User: The target is UPF0250 protein PputGB1_4855 from Pseudomonas putida.

Target sequence: MSEPDVKSHKIEFPCDDYPIKVIGDTVVGFKDTVIEILSKHAKVDLSTLAERQSKEGKYTTVQLHIVAESENQLHDINSALRATGIVKMVL

Starting antibody Fv, numbered sequentially along each chain: VH: QVQLVQSGAEVKKPGSSVKVSCKASGGSTSNVYISWVRQAPGQGLEYLGYIALESGNKRYNQKFKGRVTITADKSTSTAYMELSSLRSEDTAVYYCAREDQLNYNNPGLDYWGQGTMVTVSS VL: DVVMTQSPLSLPVTLGQPASISCRSSQSLVNKHGNTSLYWFQQRPGQSPRRLIYKVSNRASGVPDRFSGSGSGTDFTLKISRVEAEDVGVYYCMQDLNNLATFGQGTKLEIK

The two are predicted to dock like this:
């Protein structure tokens, strides 16, 4: 018998409440840069905004929920965020 | 002063297509959604879909998927709605309306175009 | 699909008197973050719609304070404390919980 494909779950689009976590260097304007980039690609729910720093303060994490229309949109978002040079990880 | 200006009235035959434009001006347009809403004579409002002006990301009402195409030209801050295979029941005023993606605390369709009358008759 | 049902569909009102319009949704409009996506629009004769109320009870800029919105979950109300001649038109509730808006049928307000 084979396990059902429980761990291999596709994201279904559109997803009206898609969480994005962006981790990068703690610099002035990091949060505003993330919000600006996300809002060019997607409707952003700012009521879901969460921001925190690592224990050492070296990294900042910004989390927001967006309306995700397609996988290509998410790829474009990832590319735009990484092009800033201050983003380390997009989850 | 935010403004949405639409193209002029159209008279079309059944089976043809119509393309309506909506030019946004008077504010930041990089973080703007344009929605399309129609109103048949004497009837209520019906939502067609939306597009992000900057990125072109869009969604259609399933009722119209396959017949409606929404596009944007960010260099002119203009959105377009094309409806194909026109039928007499598509006779309506077509409105564009905007929502600023950064203006979360004041959401909804805050500015509307003047409307474009599309008449489909033999 | 979220169905929005307005009552009454026709509302004749004496000038200076209050008016009340009901809107009911087929499902709760509260999202998982606690926000309620309910709006009211006014369409005066021959004009485009104009937003009056967003998020149930917040008046849009330039909307007179005689307009107020209330409600929760599935039941919402637009009130006009004293109707003026300029208030003639059709009023629509709208929801956009799933980012594809639906409107109520409209309530035509007339001065009798």
């Amino acid at each position: 018998m084979s396990e059902p494909d429980v761990k291999s779950h596709k994201i279904e689009f559109p997803c009206d409440d898609y969480p994005i976590k962006v981790i990068g260097d703690t610099v002035v304007g990091f949060k505003d840069t993330v919000i600006e980039i996300l809002s060019k690609h997607a409707k952003v729910d700012l009521s879901t905004l969460a921001e925190r720093q690592s224990k050492e303060g070296k990294y900042t994490t910004v989390q927001l929920h967006i309306v995700a229309e397609s996988e290509n949109q998410l790829h474009d978002i990832n590319s735009a965020l990484r092009a800033t040079g201050i983003v380390k990880m997009v989850l | 002063q935010v403004q949405l200006v639409q193209s002029g009235a159209e008279v079309k035959k059944p089976g043809s297509s119509v393309k309506v434009s909506c030019k946004a001006s008077g504010g930041s347009t990089s973080n703007v959604y344009i929605s399309w809403v129609r109103q048949a004579p004497g009837q209520g409002l019906e939502y067609l879909g939306y597009i992000a002006l900057e990125s072109g990301n869009k969604r259609y009402n399933q009722k119209f998927k396959g017949r409606v195409t929404i596009t944007a030209d960010k260099s002119t801050s203009t959105a377009y709605m094309e409806l194909s295979s026109l039928r007499s029941e598509d006779t309506a005023v077509y409105y564009c309306a905007r929502e600023d993606q950064l203006n979360y605390n004041n959401p909804g369709l805050d500015y509307w175009g003047q409307g474009t009358m599309v008449t489909v008759s033999s | 699909d979220v169905v929005m049902t307005q009552s009454p569909l026709s509302l004749p009102v004496t000038l200076g008197q209050p008016a009340s319009i009901s809107c009911r949704s087929s499902q709760s409009l509260v999202n998982k973050h606690g926000n309620t996506s309910l709006y009211w629009f006014q369409q005066r004769p021959g004009q485009s719609p104009r937003r009056l109320i967003y998020k149930v009870s917040n008046r849009a800029s330039g909307v007179p304070d005689r307009f107020s919105g209330s409600g929760s979950g599935t039941d919402f109300t637009l009130k006009i404390s004293r109707v003026e001649a300029e208030d003639v038109g059709v009023y629509y509730c709208m929801q956009d919980l799933n980012n594809l808006a639906t409107f109520g049928q409209g309530t035509k307000l007339e001065i009798k």

Advisor: All structures and outcomes here come from computed predictions, not from measurements.

User: What happens with heavy p.Asn31Trp and p.Tyr33Glu?

Advisor: Heavy Asn31 hydrogen-bonds to target Ser39, and heavy Tyr33 lies against target Ala42 and Lys43. The mutant scores far below the reference, meaning the best design so far. It has no reliable predicted placement, though added bulk and a lost aromatic ring are both plausible causes.

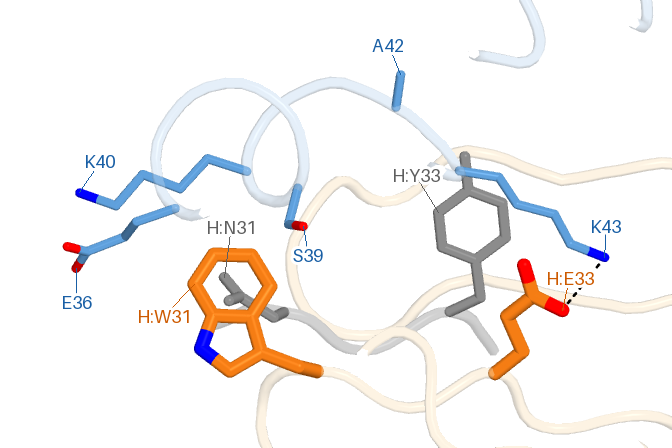
Heavy p.Asn31Trp and p.Tyr33Glu near target Ser39, Ala42 and Lys43, with old side chains gray, new ones orange and target residues blue. These views use one predicted model apiece and draw its polar contacts as dashes; the text goes by what most predictions agree on, which may be fewer bonds.

User: And heavy p.Tyr104Trp with light p.His33Tyr?

Advisor: Heavy Tyr104 rests on target Leu46, while light His33 hydrogen-bonds to target Asp17 and His65. The pair is expected to reduce affinity sharply. No dependable bound structure emerges, so contacts cannot explain why.

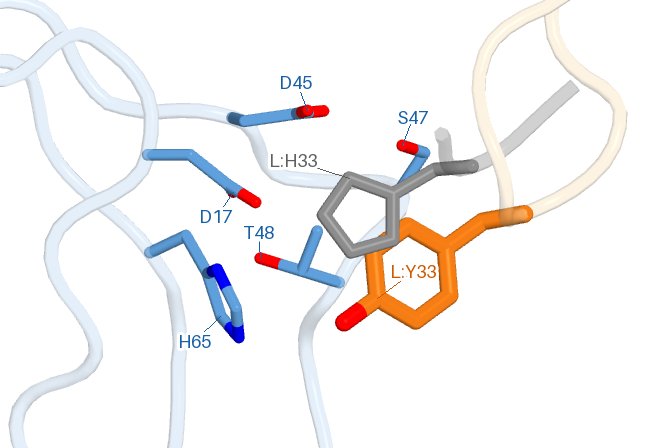
Light p.His33Tyr near target Asp17, Thr48 and His65.

User: What about heavy p.Gln101Glu with light p.Asn35Ser?

Advisor: Heavy Gln101 hydrogen-bonds to the target backbone at Ser39 and Ala42, and light Asn35 to target Ser47. This mutant scores far below the reference, and its placement is uncertain. Glutamate cannot donate hydrogen bonds as glutamine does, and serine has less reach than asparagine; either might matter.

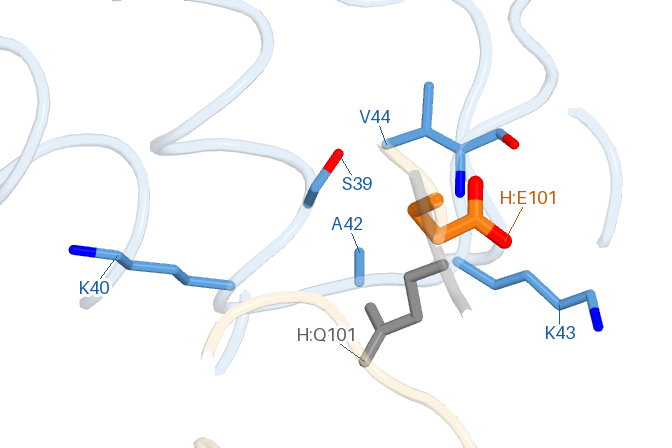
Heavy p.Gln101Glu near target Ser39, Ala42 and Lys43.

User: How do heavy p.Asn57Thr and p.Tyr104Trp fare?

Advisor: Heavy Asn57 bonds to the backbone of target His41 and touches target Gln73; heavy Tyr104 meets target Leu46. The mutant scores above the reference, and both replacements carry forward. Threonine keeps those contacts and adds target Glu69, while tryptophan stays on Leu46. Fuller packing may help, but neither replacement is isolated.

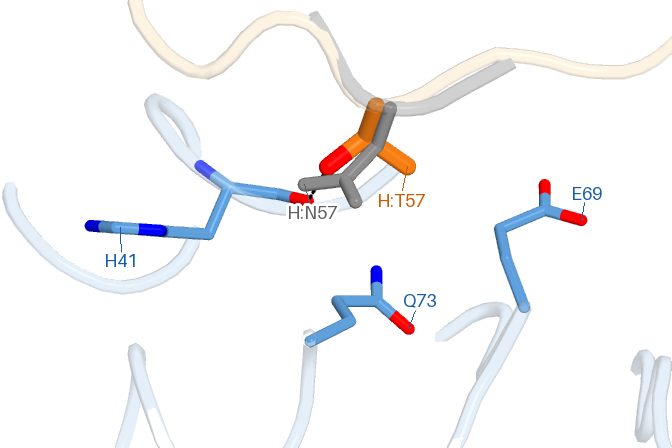
Heavy p.Asn57Thr near target His41, Glu69 and Gln73.

User: What of heavy p.Tyr33Phe with light p.His33Arg?

Advisor: Heavy Tyr33 now bonds to the backbone of target Ala42 and Lys43, and light His33 contacts target Asp17, Thr48 and His65. The pair is expected to enhance affinity and joins the reference. Phenylalanine keeps the ring's packing without the hydrogen bonds. Arginine forms a salt bridge with target Asp17, and its positive charge probably suits that acidic spot.

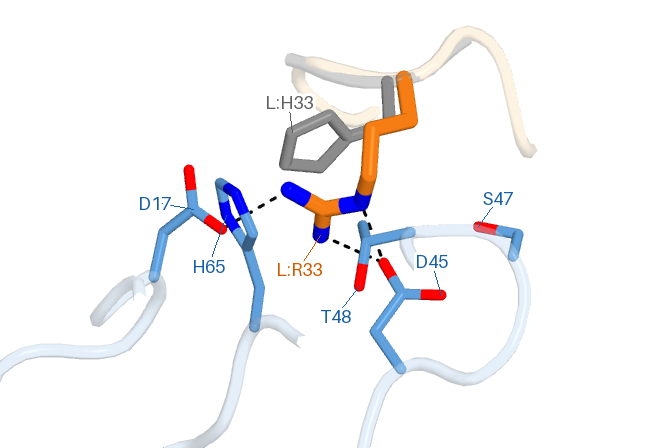
Light p.His33Arg near target Asp17, Asp45 and Thr48.

User: And heavy p.Asn31Asp with heavy p.Tyr50Asp?

Advisor: Heavy Asn31 bonds to target Ser39 and the Glu36 backbone; heavy Tyr50 touches target Lys43 and bonds to target Glu69. The result scores far below the reference, with no trustworthy placement. Each new carboxylate may be repelled by a nearby target glutamate.

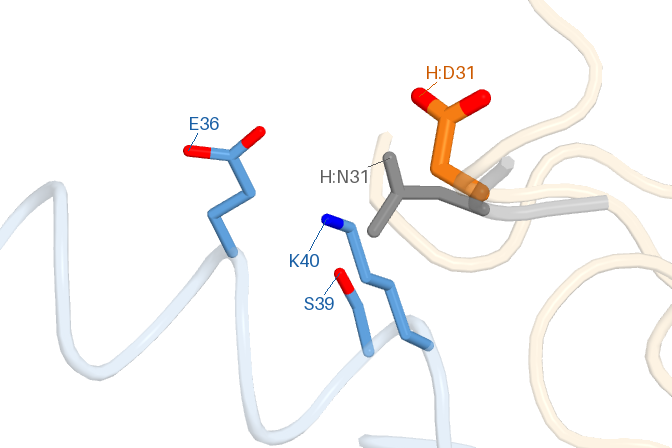
Heavy p.Asn31Asp, laid onto the earlier design's pose, near target Glu36, Ser39 and Lys40.

User: What do heavy p.Ser55Tyr and p.Trp104Val do?

Advisor: Heavy Ser55 bonds to the backbone of target Lys40 and touches target His41; heavy Trp104 covers target Leu46. The mutant scores about level with the reference, which stays. Tyrosine lies against Lys40 and His41, and valine still reaches Leu46, suggesting that both positions tolerate different sizes.

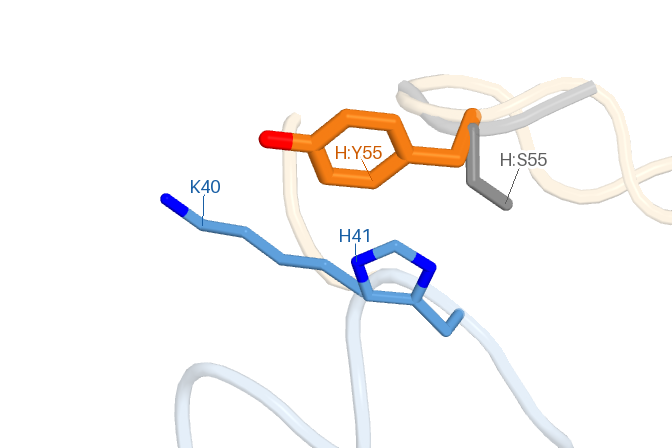
Heavy p.Ser55Tyr near target Lys40 and His41.

User: How about heavy p.Ser55Gly with light p.Arg33Tyr?

Advisor: Heavy Ser55 contacts target Lys40 and His41, and light Arg33 pairs with target Asp17. These replacements are expected to reduce affinity. Glycine bonds to Lys40 through its backbone but leaves His41. Tyrosine hydrogen-bonds to target Asp17 and His65, which may not make up for the lost salt bridge.

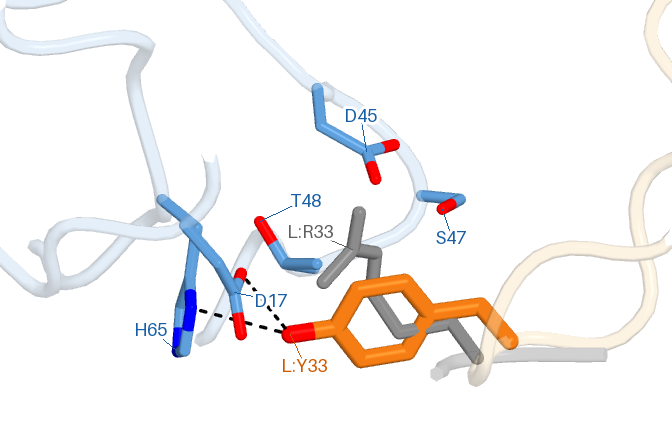
Light p.Arg33Tyr near target Asp17, Thr48 and His65.

User: And heavy p.Tyr50Thr with heavy p.Ser55Leu?

Advisor: Heavy Tyr50 spans target Lys43 and Glu69, while heavy Ser55 sits by target Lys40 and His41. This mutant scores far below the reference and cannot be placed reliably. Threonine may be too short to stand in for tyrosine, although leucine could contribute.

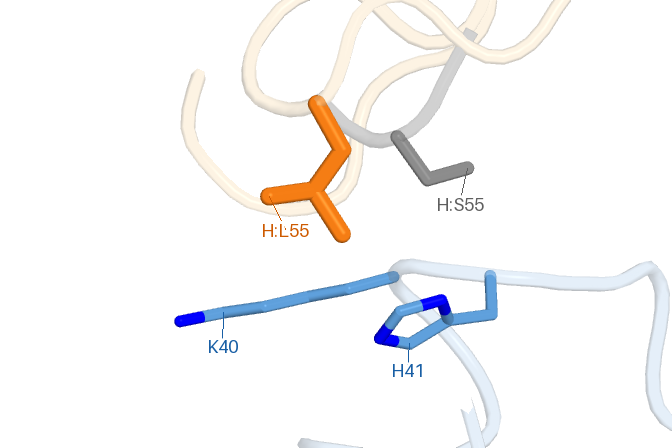
Heavy p.Ser55Leu near target Lys40 and His41.

User: What follows from heavy p.Ala52Gly and p.Arg59Lys?

Advisor: Heavy Ala52 grazes target Lys40; heavy Arg59 touches target Pro14 and forms salt bridges with target Asp16 and Glu69. The pair is expected to reduce affinity greatly. Glycine makes no lasting contact, lysine keeps only Glu69, and light-chain bonds to target Asp16 and Asp17 disappear. Arginine's broad charged group may span this acidic patch better than lysine can.

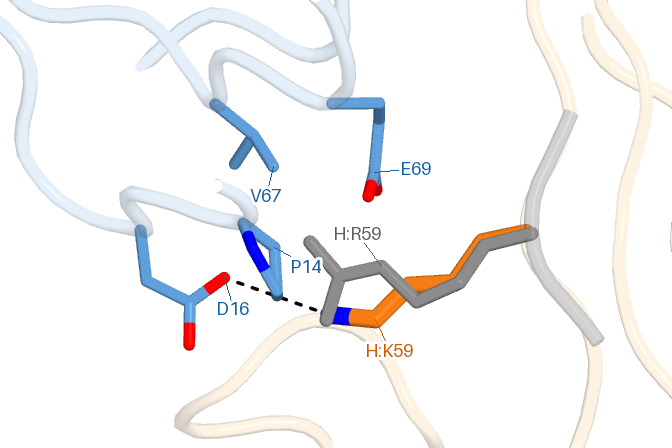
Heavy p.Arg59Lys near target Pro14, Asp16 and Glu69.

User: What about heavy p.Leu102Asn with light p.Arg33Val?

Advisor: Heavy Leu102 only brushes target Ile35 and Ser39; light Arg33 engages target Asp17 and Thr48. The mutant scores far below the reference. Asparagine finds no consistent partner, and valine keeps only Thr48. The missing salt bridge is a likely contributor.

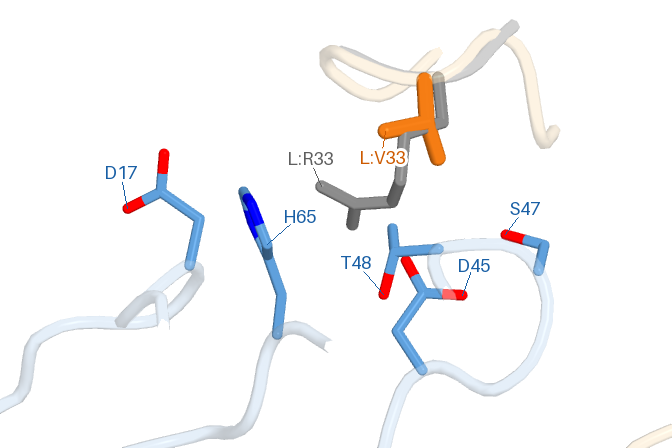
Light p.Arg33Val near target Asp17, Asp45 and Thr48.

User: And heavy p.Asn31Leu with light p.Arg33Tyr?

Advisor: Heavy Asn31 hydrogen-bonds to target Glu36 and Ser39, and light Arg33 pairs with target Asp17. Together the replacements are expected to reduce affinity substantially. Leucine touches target Ser39 and Lys40 without bonding, and tyrosine again trades the salt bridge for hydrogen bonds. The losses may add up.

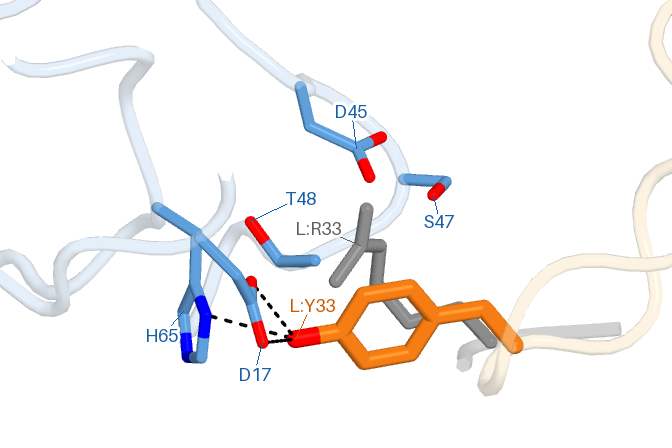
Light p.Arg33Tyr beside target Asp17, Thr48 and His65.

User: How do heavy p.Asn31Ser and p.Thr57Asn compare?

Advisor: Heavy Asn31 bonds to target Glu36 and Ser39; heavy Thr57 contacts target His41, Glu69 and Gln73. Predicted affinity is essentially unchanged, so the reference stands. Serine merely touches Ser39 and asparagine gives up Glu69, but heavy Ser30 gains contact with target Lys40, perhaps compensating.

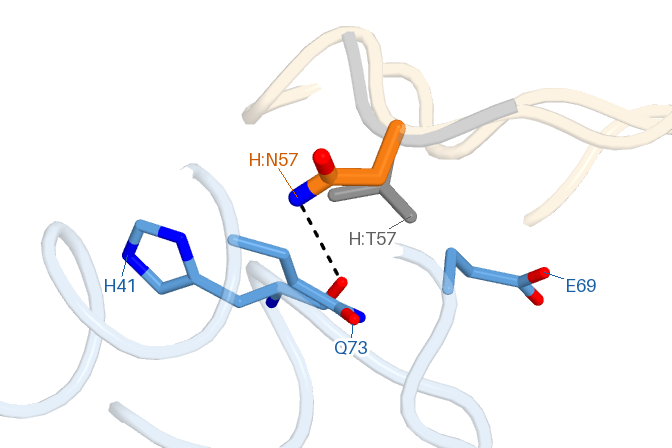
Heavy p.Thr57Asn near target His41, Glu69 and Gln73.

User: What happens with heavy p.Ser28Asn and p.Ser55Ala?

Advisor: Heavy Ser28 has no persistent target contact; heavy Ser55 bonds to target Lys40 and touches His41. The mutant scores above the reference and replaces it. Asparagine also stays clear of the target, and alanine keeps only His41. The serine's hydrogen bond seems dispensable, but the contacts do not explain the gain.

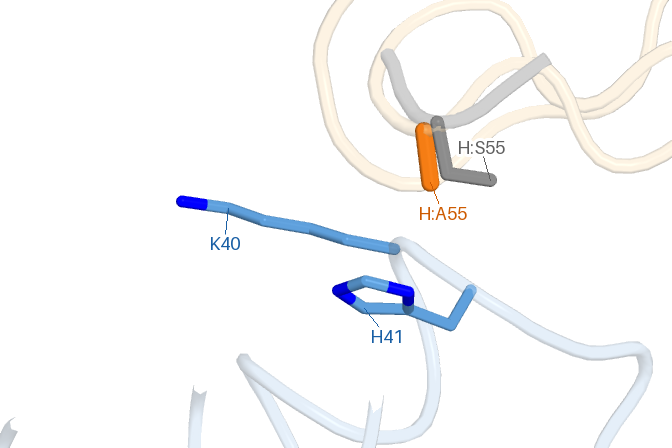
Heavy p.Ser55Ala near target Lys40 and His41.

User: And heavy p.Tyr50Glu with heavy p.Ala55Pro?

Advisor: Heavy Tyr50 meets target Lys43 and Glu69, and heavy Ala55 meets target His41. This combination scores far below the reference, without a credible bound structure. Glutamate may repel Glu69, and proline may distort the heavy-chain loop.

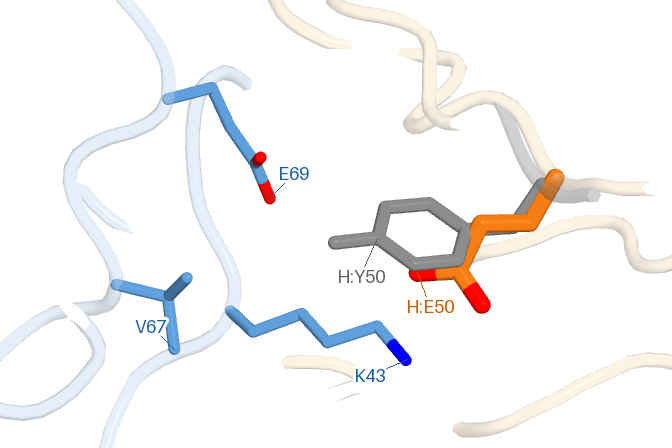
Heavy p.Tyr50Glu, laid onto the earlier design's pose, near target Lys43, Val67 and Glu69.

User: What of heavy p.Asn31Thr and p.Gln101Glu?

Advisor: Heavy Asn31 bonds to target Glu36 and Ser39; heavy Gln101 now touches target Ser39 and Lys43 and bonds to the target Val44 backbone. The pair is expected to reduce affinity steeply. Threonine touches target Ser39 and Lys40 without hydrogen bonds, while glutamate keeps glutamine's contacts. Since the heavy Ser31 mutant tolerates losing those bonds, partly burying a new charge may be the larger cost.

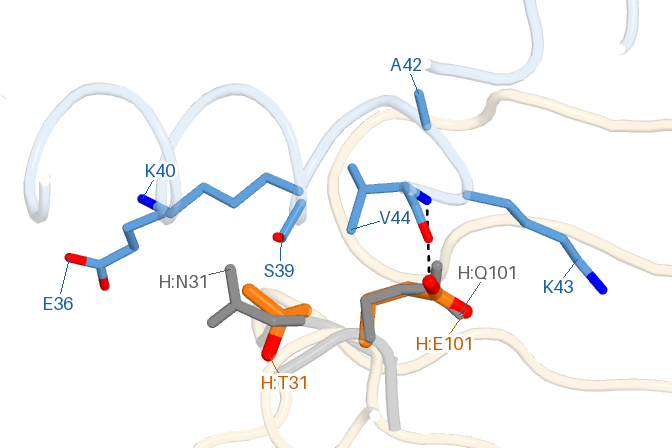
Heavy p.Gln101Glu and p.Asn31Thr near target Glu36, Ser39, Lys43 and Val44.

User: How about heavy p.Phe33Tyr and p.Thr57Asn?

Advisor: Heavy Phe33 lies on target Ala42 and Lys43; heavy Thr57 contacts target His41, Glu69 and Gln73. The mutant scores far below the reference. Both restored residues add hydrogen bonds, yet heavy Arg59 loses its salt bridge to target Glu69, which may outweigh them. Heavy Asn57 is tolerated in an earlier mutant, so tyrosine or the combination may be responsible.

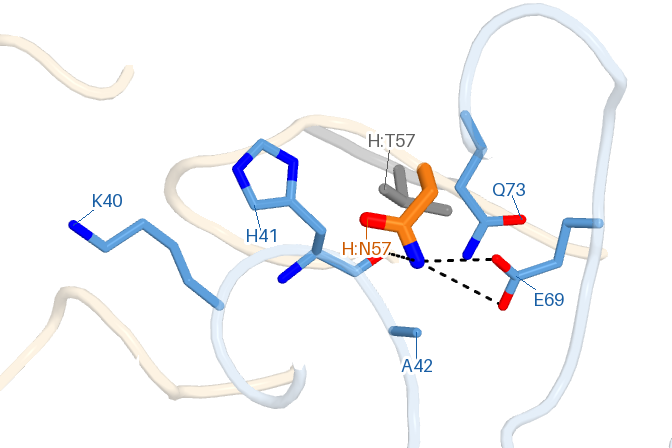
Heavy p.Thr57Asn beside target His41, Glu69 and Gln73.

User: And heavy p.Ser30Thr with heavy p.Asn31Pro?

Advisor: Heavy Ser30 skims target Lys40, and heavy Asn31 bonds to target Glu36 and Ser39. This one scores below the reference. Threonine has no stable contact, and proline touches target Ser39 and Lys40 without bonding. Its rigid backbone may suit this loop poorly.

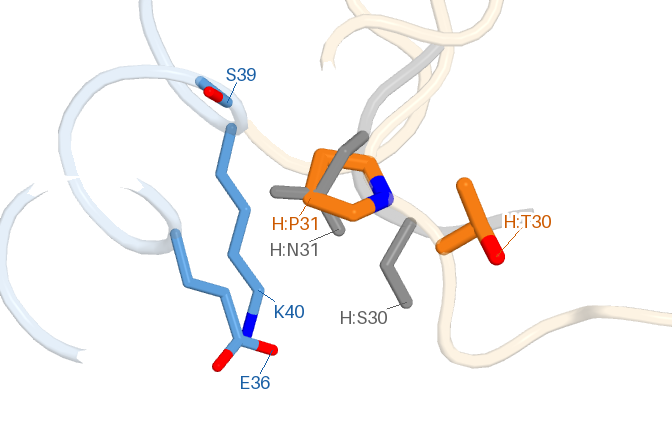
Heavy p.Asn31Pro and p.Ser30Thr near target Glu36, Ser39 and Lys40.

User: Which design is best overall, and what does this target want?

Advisor: The best carries heavy p.Ser28Asn, p.Tyr33Phe, p.Ser55Ala, p.Asn57Thr and p.Tyr104Trp, plus light p.His33Arg. It scores far above the start, with a confidently predicted interface.

Its sequence: VH: QVQLVQSGAEVKKPGSSVKVSCKASGGNTSNVFISWVRQAPGQGLEYLGYIALEAGTKRYNQKFKGRVTITADKSTSTAYMELSSLRSEDTAVYYCAREDQLNWNNPGLDYWGQGTMVTVSS VL: DVVMTQSPLSLPVTLGQPASISCRSSQSLVNKRGNTSLYWFQQRPGQSPRRLIYKVSNRASGVPDRFSGSGSGTDFTLKISRVEAEDVGVYYCMQDLNNLATFGQGTKLEIK

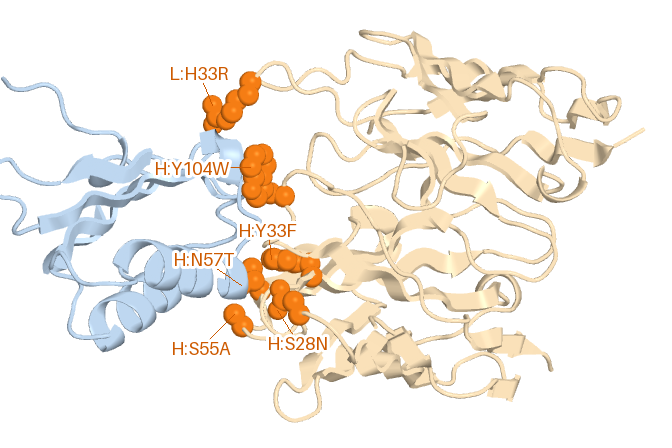
The whole final complex, with the target pale blue, the binder pale orange and side chains that differ from the start as orange spheres.

The predictions favor complementary charges: light Arg33 facing target Asp17 and Asp45, heavy Arg59 facing target Asp16 and Glu69, and heavy Glu99 facing target Lys43. Around that lysine they favor aromatic heavy Phe33 and Tyr50 and neutral heavy Gln101. Small polar residues suit heavy 31, by target Ser39, and heavy 57, by target His41. Alanine serves at heavy 55, and heavy 104 accepts hydrophobic side chains of varied size against target Leu46.

They disfavor replacing either arginine, acidic residues at heavy 31, 33, 50 or 101, and proline at heavy 31 or 55. Because the replacements come in pairs, each of these single-position preferences remains an inference.